# Reshaping an antibody against a GntR family regulator

The surface this antibody Fv covers on its target, a GntR family transcriptional regulator from Eubacteriales, spans a stretch near the N-terminus and two later helices joined by a short loop.

Target sequence: MFSIDFRNPKPIYEQLSDSIEKLAIKGILKPDEQLPSVRQLAMELSINPNTIQRAYTALESKGITYSVKGRGSFICPNCKDAINNRLENIKNEIQKLVYEARDIGATDDLISSWIK

Starting antibody: VH: DVQLQESGPSLVKPSQTLSLTCSVTGDYIRSDEYSWIRKFPGNRLEYMGYVFDAETTDYNPSLKSRISITRDTSKNQYYLDLNSVTTEDTATYYCANNDRPYWGQGTLVTVSA VL: DIVLTQSPATLSVTPGNSVSLSCRASQSIDKILHWYQQKSHESPRLLIKYASKLESGIPSRFRGRGRGTRFRLSINSVETEDFGMYFCQQNDQQPYTFGGGTKLEIK

Backbone model:
């Protein structure tokens, strides 16, 4: 089930797109699985249909889903490239933080201890 | 919590432009849709339109030639401009958030010579 | 434009009794209908989304039902704080429209 927190200032469409992406990464939403229609999901979650559409558009731009005119939105059969791009960005951010930690005096042993 | 408050002139002359401001305070939610709704004498409500960002607006077709809804995110403000007003535009004007149940208190605007 | 017709225009009730308000759409809007309450000198307050989903903080004596073109708002055991105007609204098709309202008043 998708988790939306109306009190959280994070945009609702981002909360929704992140939730769907996470389910796709975990394999809970399978390749070529059809997402609910915008109309149906808006009624189920009690949110603005435009917000659902914005979330689906964001997912498609990230390569997590594809759309078929008249049939709806589907999980990409190979979203591995999109996942790998996300992991590469995460790797780069971790490397930047490690560089900053070393620059202020952290030892390799100390930094390695943070990963346990 | 979020609060919306309308401000602007309470009296506008026919043929002029009606300009109102919606100020948002508290936990600002800048990626929501903000809309303008008006209530005429006799309790008829009319949805005027919304803005989401600079490229995404939607206006009631009956007002499309006269209406502009814009935003300034640096000031947490949303604006209504209604051109060429007549006495039929006399109403209480509300701003509202389409994504969460927040409404302003409303401001009465009278269009009169 | 989708026309929402509310009836009755005015409904007089003694506190403690139950009432039902009607909203009819000129074409099917599925369940994409919302109910608002507006008391004198206040802004509209959302009661129910999508015909039947009660908003947080709204008393359980309010209940909505309907699909397609016919919708009803029920208030079980009306309390004095419930008197005021009730509006239905659709946002299935633009332009979004409101019903003409039902005034709930003390008998």
């Amino acid at each position: 089930m998708f988790s939306i927190d109306f009190r959280n200032p994070k945009p609702i469409y981002e909360q929704l797109s992140d939730s769907i992406e996470k389910l796709a990464i975990k394999g809970i939403l399978k390749p070529d699985e059809q997402l609910p229609s915008v109309r149906q999901l808006a009624m189920e979650l009690s949110i603005n249909p435009n917000t659902i559409q914005r979330a689906y558009t964001a997912l498609e731009s990230k390569g997590i889903t594809y759309s078929v005119k008249g049939r709806g939105s589907f999980i990409c059969p190979n979203c591995k490239d999109a996942i790998n791009n996300r992991l590469e960005n995460i790797k780069n951010e971790i490397q930047k933080l490690v560089y900053e930690a070393r620059d202020i005096g952290a030892t390799d042993d100390l930094i390695s201890s943070w990963i346990k | 919590d979020v609060q919306l408050q309308e401000s602007g002139p309470s009296l506008v002359k026919p043929s002029q432009t009606l300009s109102l401001t919606c100020s948002v305070t508290g936990d600002y939610i800048r990626s929501d849709e903000y809309s303008w709704i008006r209530k005429f004498p006799g309790n008829r409500l009319e949805y005027m339109g919304y803005v989401f960002d600079a490229e995404t607006t939607d206006y009631n077709p009956s007002l499309k030639s006269r209406i502009s809804i814009t935003r300034d995110t640096s000031k947490n403000q949303y604006y209504l401009d209604l051109n060429s007003v007549t006495t039929e535009d006399t109403a209480t004007y509300y701003c509202a958030n389409n994504d969460r149940p927040y409404w302003g208190q409303g401001t009465l605007v009278t269009v009169s010579a | 434009d989708i026309v929402l017709t509310q009836s009755p225009a005015t409904l007089s009730v003694t506190p403690g009794n139950s009432v039902s308000l009607s909203c009819r759409a000129s074409q099917s809007i599925d369940k994409i209908l919302h109910w608002y309450q507006q008391k004198s000198h206040e802004s509209p307050r959302l009661l129910i989304k999508y015909a039947s989903k009660l908003e947080s903080g709204i008393p359980s004596r309010f209940r909505g039902r309907g699909r397609g073109t016919r919708f009803r708002l029920s208030i079980n055991s009306v309390e004095t704080e419930d008197f005021g105007m009730y509006f239905c609204q659709q946002n299935d098709q633009q332009p979004y429209t409101f019903g003409g309202g039902t005034k709930l008043e003390i008998k």

All structures and binding effects here are computed, not measured. Binder residues carry HC or LC for the heavy or light chain, numbered sequentially along each; unprefixed residues belong to the target. Each candidate adds swaps to the running best, initially the starting antibody.

## HC F52L + HC T56D + LC Q93E

Can you say whether HC F52L + HC T56D + LC Q93E raises binding? It doesn't; predicted binding is flat.

In CDR-H2, HC D56 forms a salt bridge with target R54, which threonine only grazed, and HC L52 packs against R54 as phenylalanine did. LC E93 makes no lasting contact. The new charge pair brings no net benefit in this combination, so the start remains the running best.

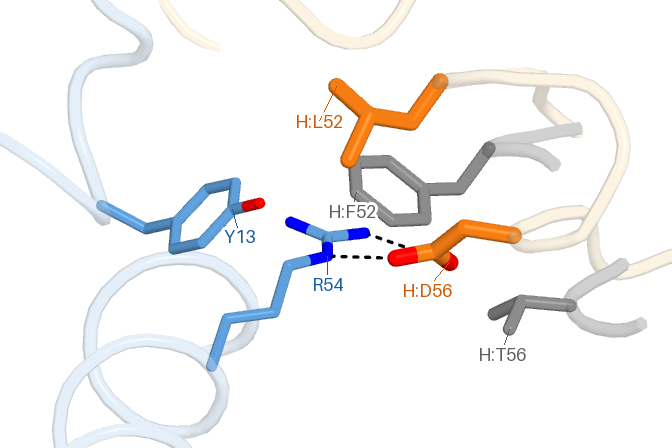
HC F52L + HC T56D beside target Y13 and R54, with old side chains gray, new ones orange and target residues blue. Here and below, any dashes link polar atoms that lie close in one sampled model; the text counts only contacts that most of the models share.

## HC T56D + LC Y50P

What would you expect HC T56D + LC Y50P to do to binding, if anything? The prediction is stronger binding, and both swaps carry forward.

HC D56 again pairs with R54. In CDR-L2, proline keeps tyrosine's packing against M43 and S46 but gives up A42 and a hydrogen bond to the I47 backbone. The backbones of HC N98 and LC K49 now bond to N48 and S46, respectively. The smaller ring may let this target loop settle closer, though neither swap is tested alone.

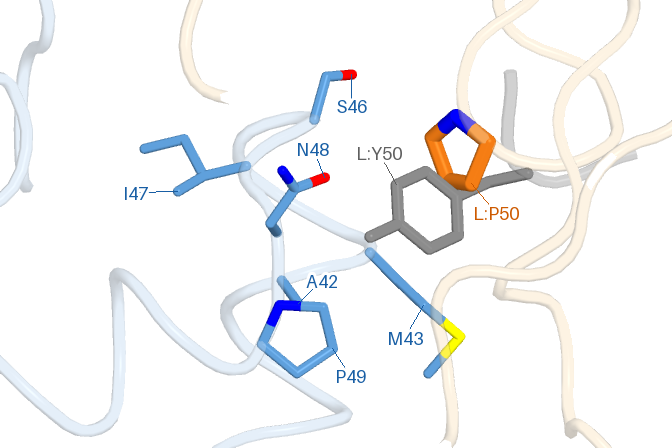
LC Y50P beside target A42, M43, S46 and I47.

## HC F52L + LC P50I

Should HC F52L + LC P50I be adopted or avoided? Avoided: predicted binding drops sharply.

HC L52 keeps R54 but loses the aromatic ring's contact with Y13. LC I50 still meets M43 and S46, yet the newly gained backbone bonds to N48 and S46 disappear. Since the first candidate tolerated the leucine, branched isoleucine may be the poorer fit, although the backgrounds differ.

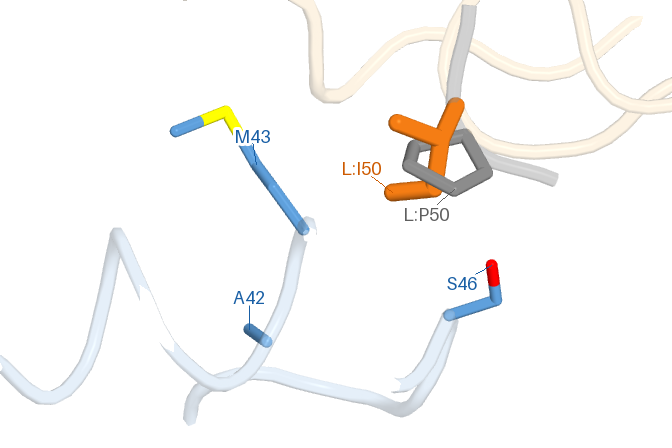
LC P50I beside target A42, M43 and S46.

## HC D32R + HC F52Y + HC R100K

Were the binder to carry HC D32R + HC F52Y + HC R100K, how would it fare? Likely far worse than the running best.

The candidate cannot be placed reliably, so its contacts are unknown. Previously, HC R100 in CDR-H3 bonded to the backbones of F6, N8 and K10, a spread that lysine's single amino group may struggle to cover. The added positive charge near P11 and I12, or the hydroxyl near Y13 and R54, could also interfere.

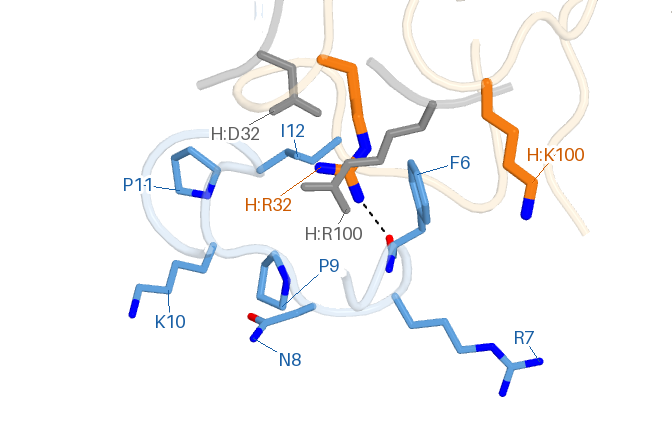
HC R100K + HC D32R beside target F6 through I12.

## HC D58G + LC Q94Y

Does HC D58G + LC Q94Y raise binding? No, computed binding stays about level, and neither swap is kept.

HC position 58 has no stable target contact with either side chain. In CDR-L3, LC Q94 only brushed N50, and the tyrosine finds no steady partner here.

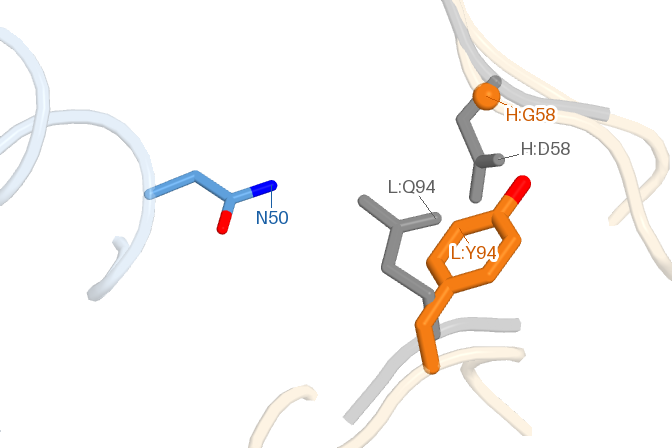
LC Q94Y + HC D58G with target N50.

## LC D30G + LC P50D + LC K53R

What effect, if any, would you expect from LC D30G + LC P50D + LC K53R? Binding is predicted to weaken greatly.

LC D30 and LC P50 both rested against M43, while LC K53 bonded to the backbones of M43 and E44. No dependable arrangement emerges afterward. Aspartate beside a nonpolar methionine may be costly, but the swaps cannot be separated.

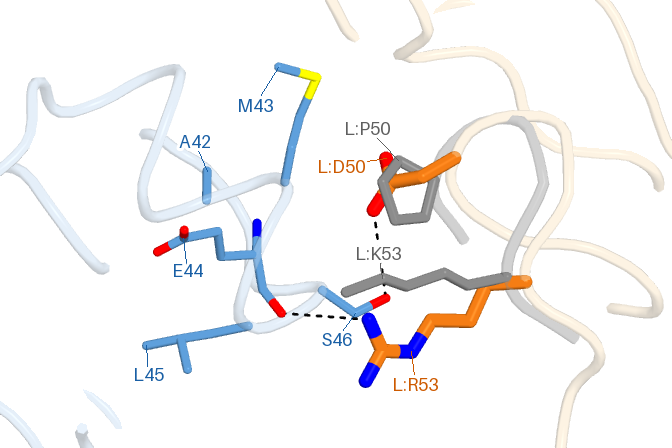
LC K53R + LC P50D beside target A42 through S46.

## HC D32W + LC K49P

Should HC D32W + LC K49P be taken or left? Left, because modelled binding falls steeply.

The framework residue LC K49 bonded to N48 and, through its backbone, to S46. Proline lacks both lysine's amino group and a backbone NH, while tryptophan may crowd P11 and I12, which HC D32 only skimmed. Both explanations are tentative, as the new complex is too uncertain to read.

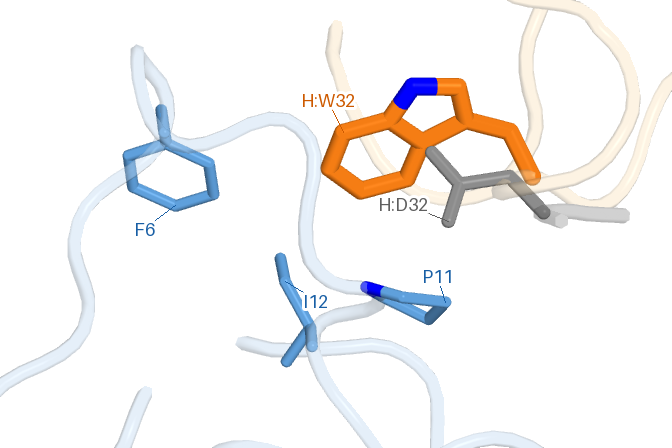
HC D32W beside target F6, P11 and I12.

## HC F52L + HC R100P + LC K53R

How would a binder carrying HC F52L + HC R100P + LC K53R compare with the running best? It is expected to bind far worse.

There is no trustworthy placement to inspect. Proline cannot reproduce the hydrogen bonds from HC R100 to the N-terminal loop, a plausible cause. However, the other swaps also alter residues that held Y13, R54, M43 and E44.

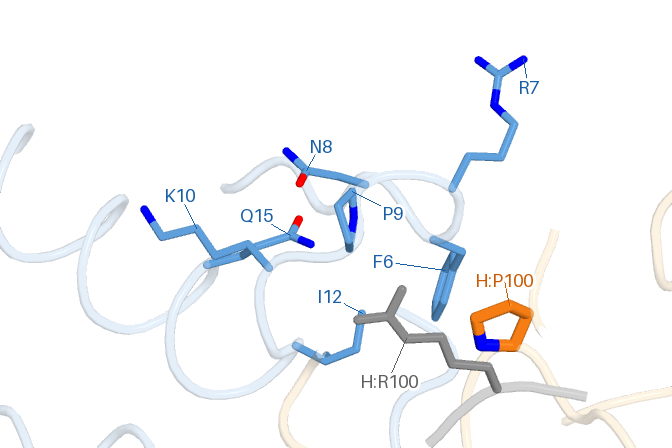
HC R100P, laid onto the earlier design's pose, beside target F6, N8, K10 and I12.

## LC D30Y + LC K53W

Can you say whether LC D30Y + LC K53W raises binding? It doesn't; it lowers predicted binding.

In CDR-L1, LC Y30 lies against R39, whereas aspartate met M43. LC W53 keeps the bond to the M43 backbone but loses the one to E44. A flexible, positive lysine may suit the carbonyls at this helix end better than a rigid indole.

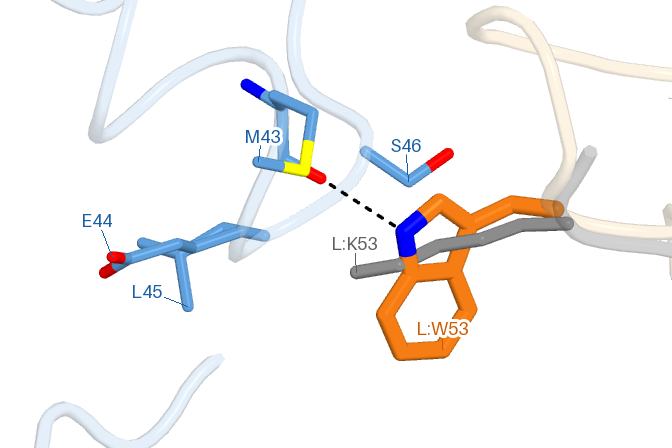
LC K53W beside target M43 through S46.

## HC Y28D + HC S31Y + HC Y50F

What would you expect HC Y28D + HC S31Y + HC Y50F to do to binding? Weaken it, according to the prediction.

HC Y31 packs against P11, which serine only grazed, while HC D28 loses a faint touch on P9. HC F50, like the tyrosine before it, hardly reaches N50 and R54. These contacts do not explain the decline.

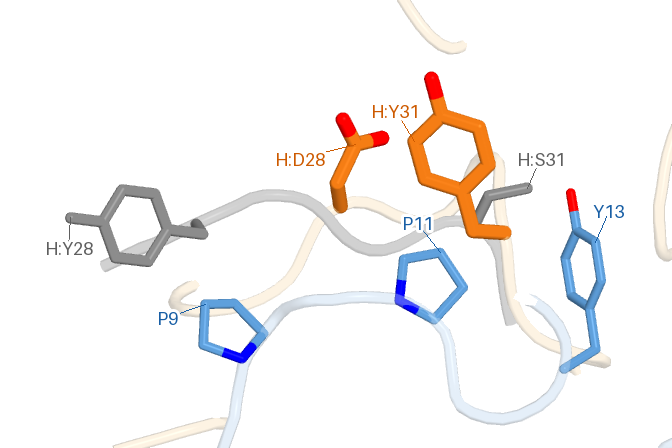
HC S31Y + HC Y28D with target P9, P11 and Y13.

## HC E33D + LC D92E

Should HC E33D + LC D92E be avoided or adopted? Avoided, since computed binding drops a long way.

Both salt bridges survive, from HC D33 to R54 and LC E92 to R39. However, the shorter HC D33 loses the hydrogen bond to N50, LC I32 leaves P49, and LC K49 releases N48. Side-chain reach seems to matter even when charge is conserved.

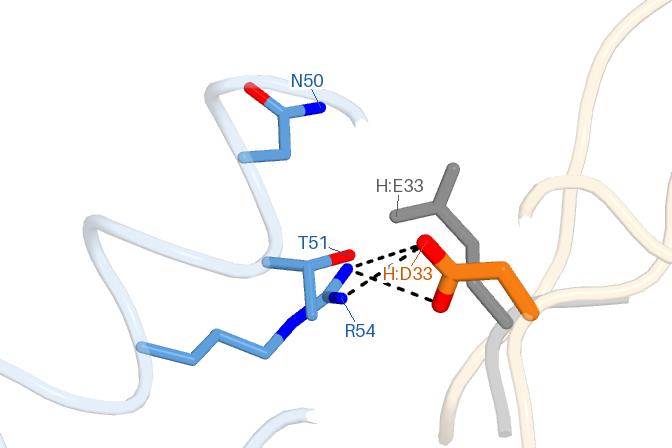
HC E33D beside target N50, T51 and R54.

## LC N91S + LC Q94Y

Were the binder to carry LC N91S + LC Q94Y, how would it fare? It is predicted to bind better and becomes the running best.

LC S91 keeps asparagine's hydrogen bond to N48 and adds packing there. LC Y94 now lies against N50 and bonds to it, while LC Y96 loses its own N50 bond. The same tyrosine swap brought no gain alongside HC D58G, so the smaller serine may help CDR-L3 seat it.

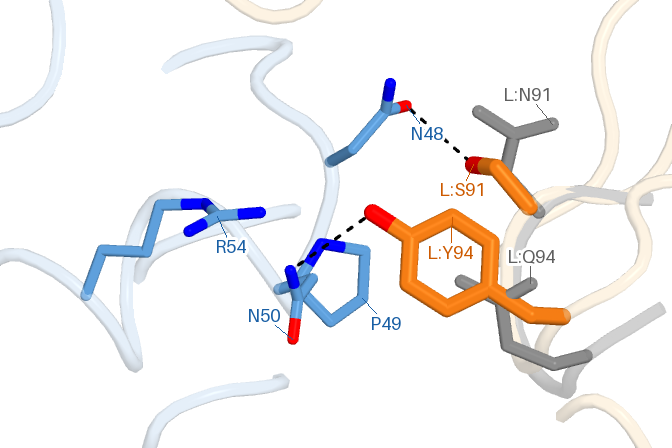
LC N91S + LC Q94Y beside target N48, P49, N50 and R54.

## HC R30V + HC Y34W + LC E55Q

Does HC R30V + HC Y34W + LC E55Q raise binding? It does in the prediction, and all three swaps carry forward.

In CDR-H1, HC V30 gives up arginine's salt bridge with E14 but covers P9 as well as P11, a nonpolar match for proline rings. LC Q55 bonds to S46, where glutamate had no steady contact. HC position 34 stays off the target, and HC P101 gains packing against F6. No single swap can claim the improvement.

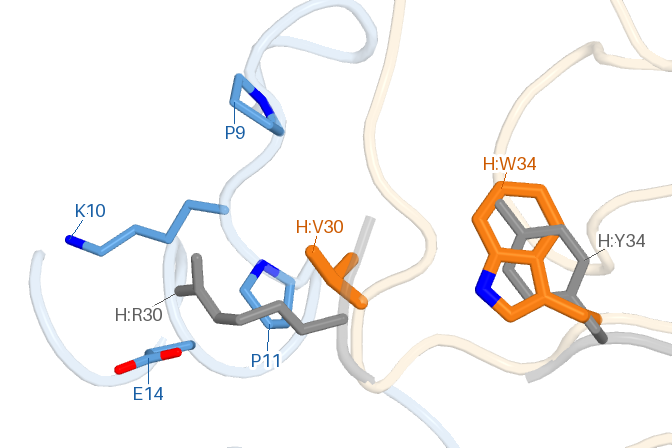
HC R30V + HC Y34W with target P9, K10, P11 and E14.

## HC Y28F + HC D32G + LC K49N

What, if anything, would you expect from HC Y28F + HC D32G + LC K49N? Much weaker predicted binding.

LC N49 holds S46 but loses lysine's bond to N48, and HC D99 also lets go of N48. Glycine removes the bond from HC D32 to the I12 backbone, and HC F28 loses a marginal contact with P9. Loosening both target patches together may explain the size of the drop.

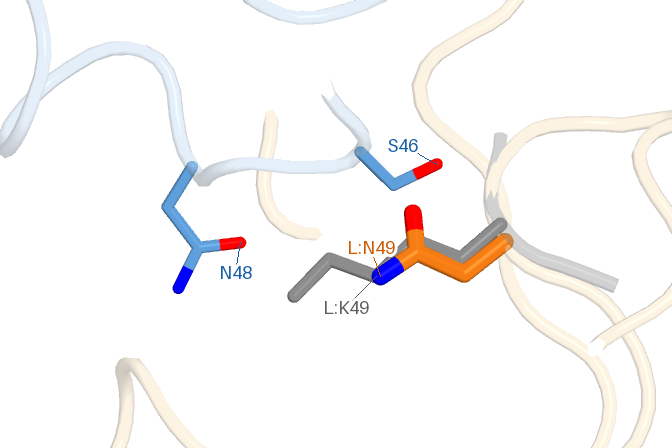
LC K49N beside target S46 and N48.

## HC P101I + LC D30S + LC Y94F

Should HC P101I + LC D30S + LC Y94F be kept or dropped? Dropped, as modelled binding is far poorer.

HC P101 sat against F6, LC D30 against R39, and LC Y94 bonded to N50. Phenylalanine lacks tyrosine's hydroxyl, and replacing proline may reshape CDR-H3. Without a reliable structure for this candidate, the cause stays open.

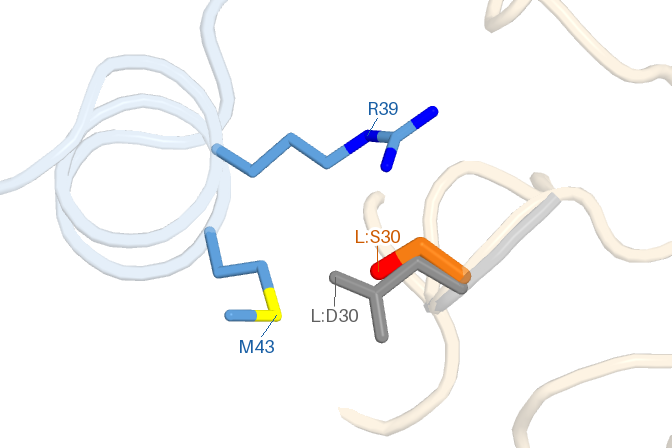
LC D30S, laid onto the earlier design's pose, beside target R39 and M43.

## HC A54P + LC Y96L

With HC A54P + LC Y96L, how would the binder fare? Likely on par with the running best, which stays unchanged.

HC position 54 has no steady target contact either way. LC L96 loses tyrosine's packing against N48, and the bonds from HC D99 to the N48 side chain and LC Y94 to N50 vanish. The contacts do not show why these losses are tolerated.

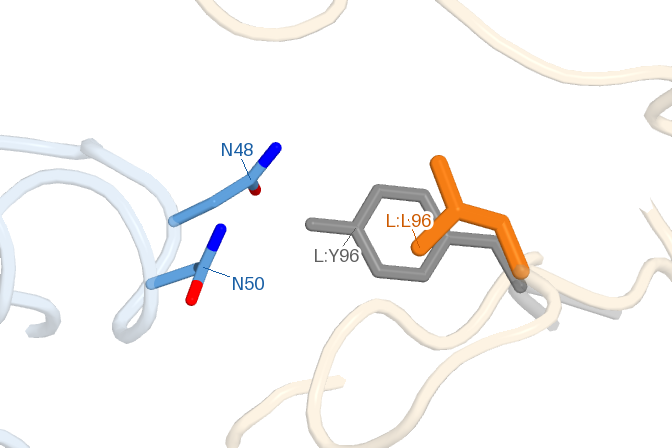
LC Y96L beside target N48 and N50.

## HC V30R + HC D32F

Can you say whether HC V30R + HC D32F raises binding? It doesn't; predicted binding falls.

The restored HC R30 covers P9 and P11 and adds a bond to the P9 backbone. HC F32 trades aspartate's bond to the I12 backbone for packing against P11, while HC D99 loses its hydrogen bonds to N48. The new contacts apparently fail to repay those lost.

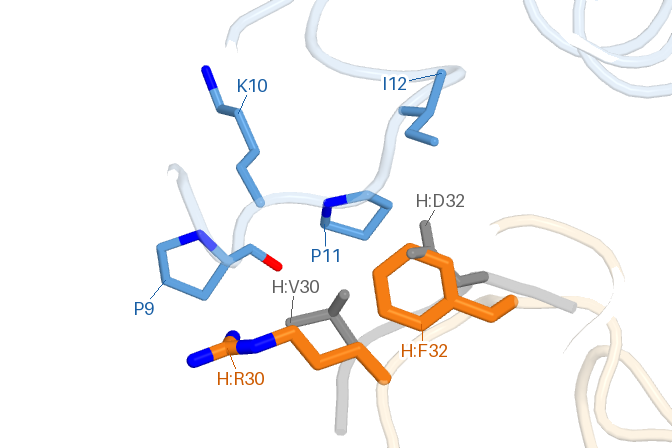
HC V30R + HC D32F beside target P9 through I12.

## HC R30V + HC Y34W + HC T56D + LC Y50P + LC E55Q + LC N91S + LC Q94Y

These swaps together give the best design overall, which has a confidently modelled interface and is predicted to bind far better than the start.

Final antibody: VH: DVQLQESGPSLVKPSQTLSLTCSVTGDYIVSDEWSWIRKFPGNRLEYMGYVFDAEDTDYNPSLKSRISITRDTSKNQYYLDLNSVTTEDTATYYCANNDRPYWGQGTLVTVSA VL: DIVLTQSPATLSVTPGNSVSLSCRASQSIDKILHWYQQKSHESPRLLIKPASKLQSGIPSRFRGRGRGTRFRLSINSVETEDFGMYFCQQSDQYPYTFGGGTKLEIK

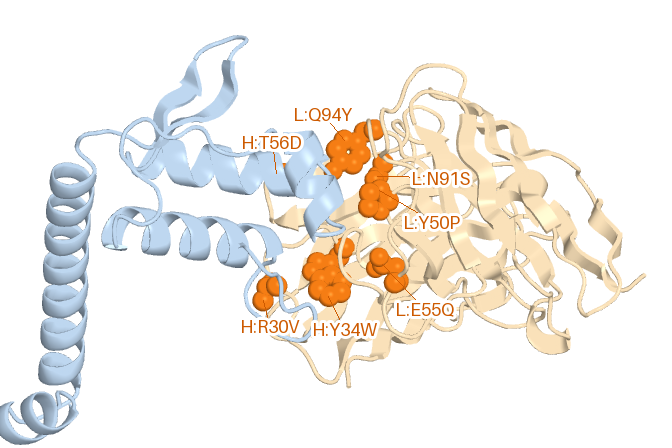
The whole final complex, with the target pale blue, the binder pale orange and side chains that differ from the start as orange spheres.

What does this target want from a binder? The predictions favor acids facing its arginines: HC E33 and HC D56 at R54, and LC D92 at R39, with aromatic HC F52 spanning Y13 and R54. From S46 to T51, they favor hydrogen-bonding partners, namely HC D99, LC K49, LC Q55, LC S91 and LC Y94. Compact LC P50 suits M43, and flexible LC K53 reaches the E44 backbone.

Near the N-terminus, the favored pattern is HC R100 and HC D32 bonding to target backbone, with nonpolar HC V30 and HC P101 covering the prolines and F6.

Because swaps came in groups, the cautions are tentative. The predictions discourage replacing HC R100, LC K49 or LC P50, adding bulk at HC D32 or LC K53, and changing the lengths of HC E33 and LC D92 together, even with their charges intact.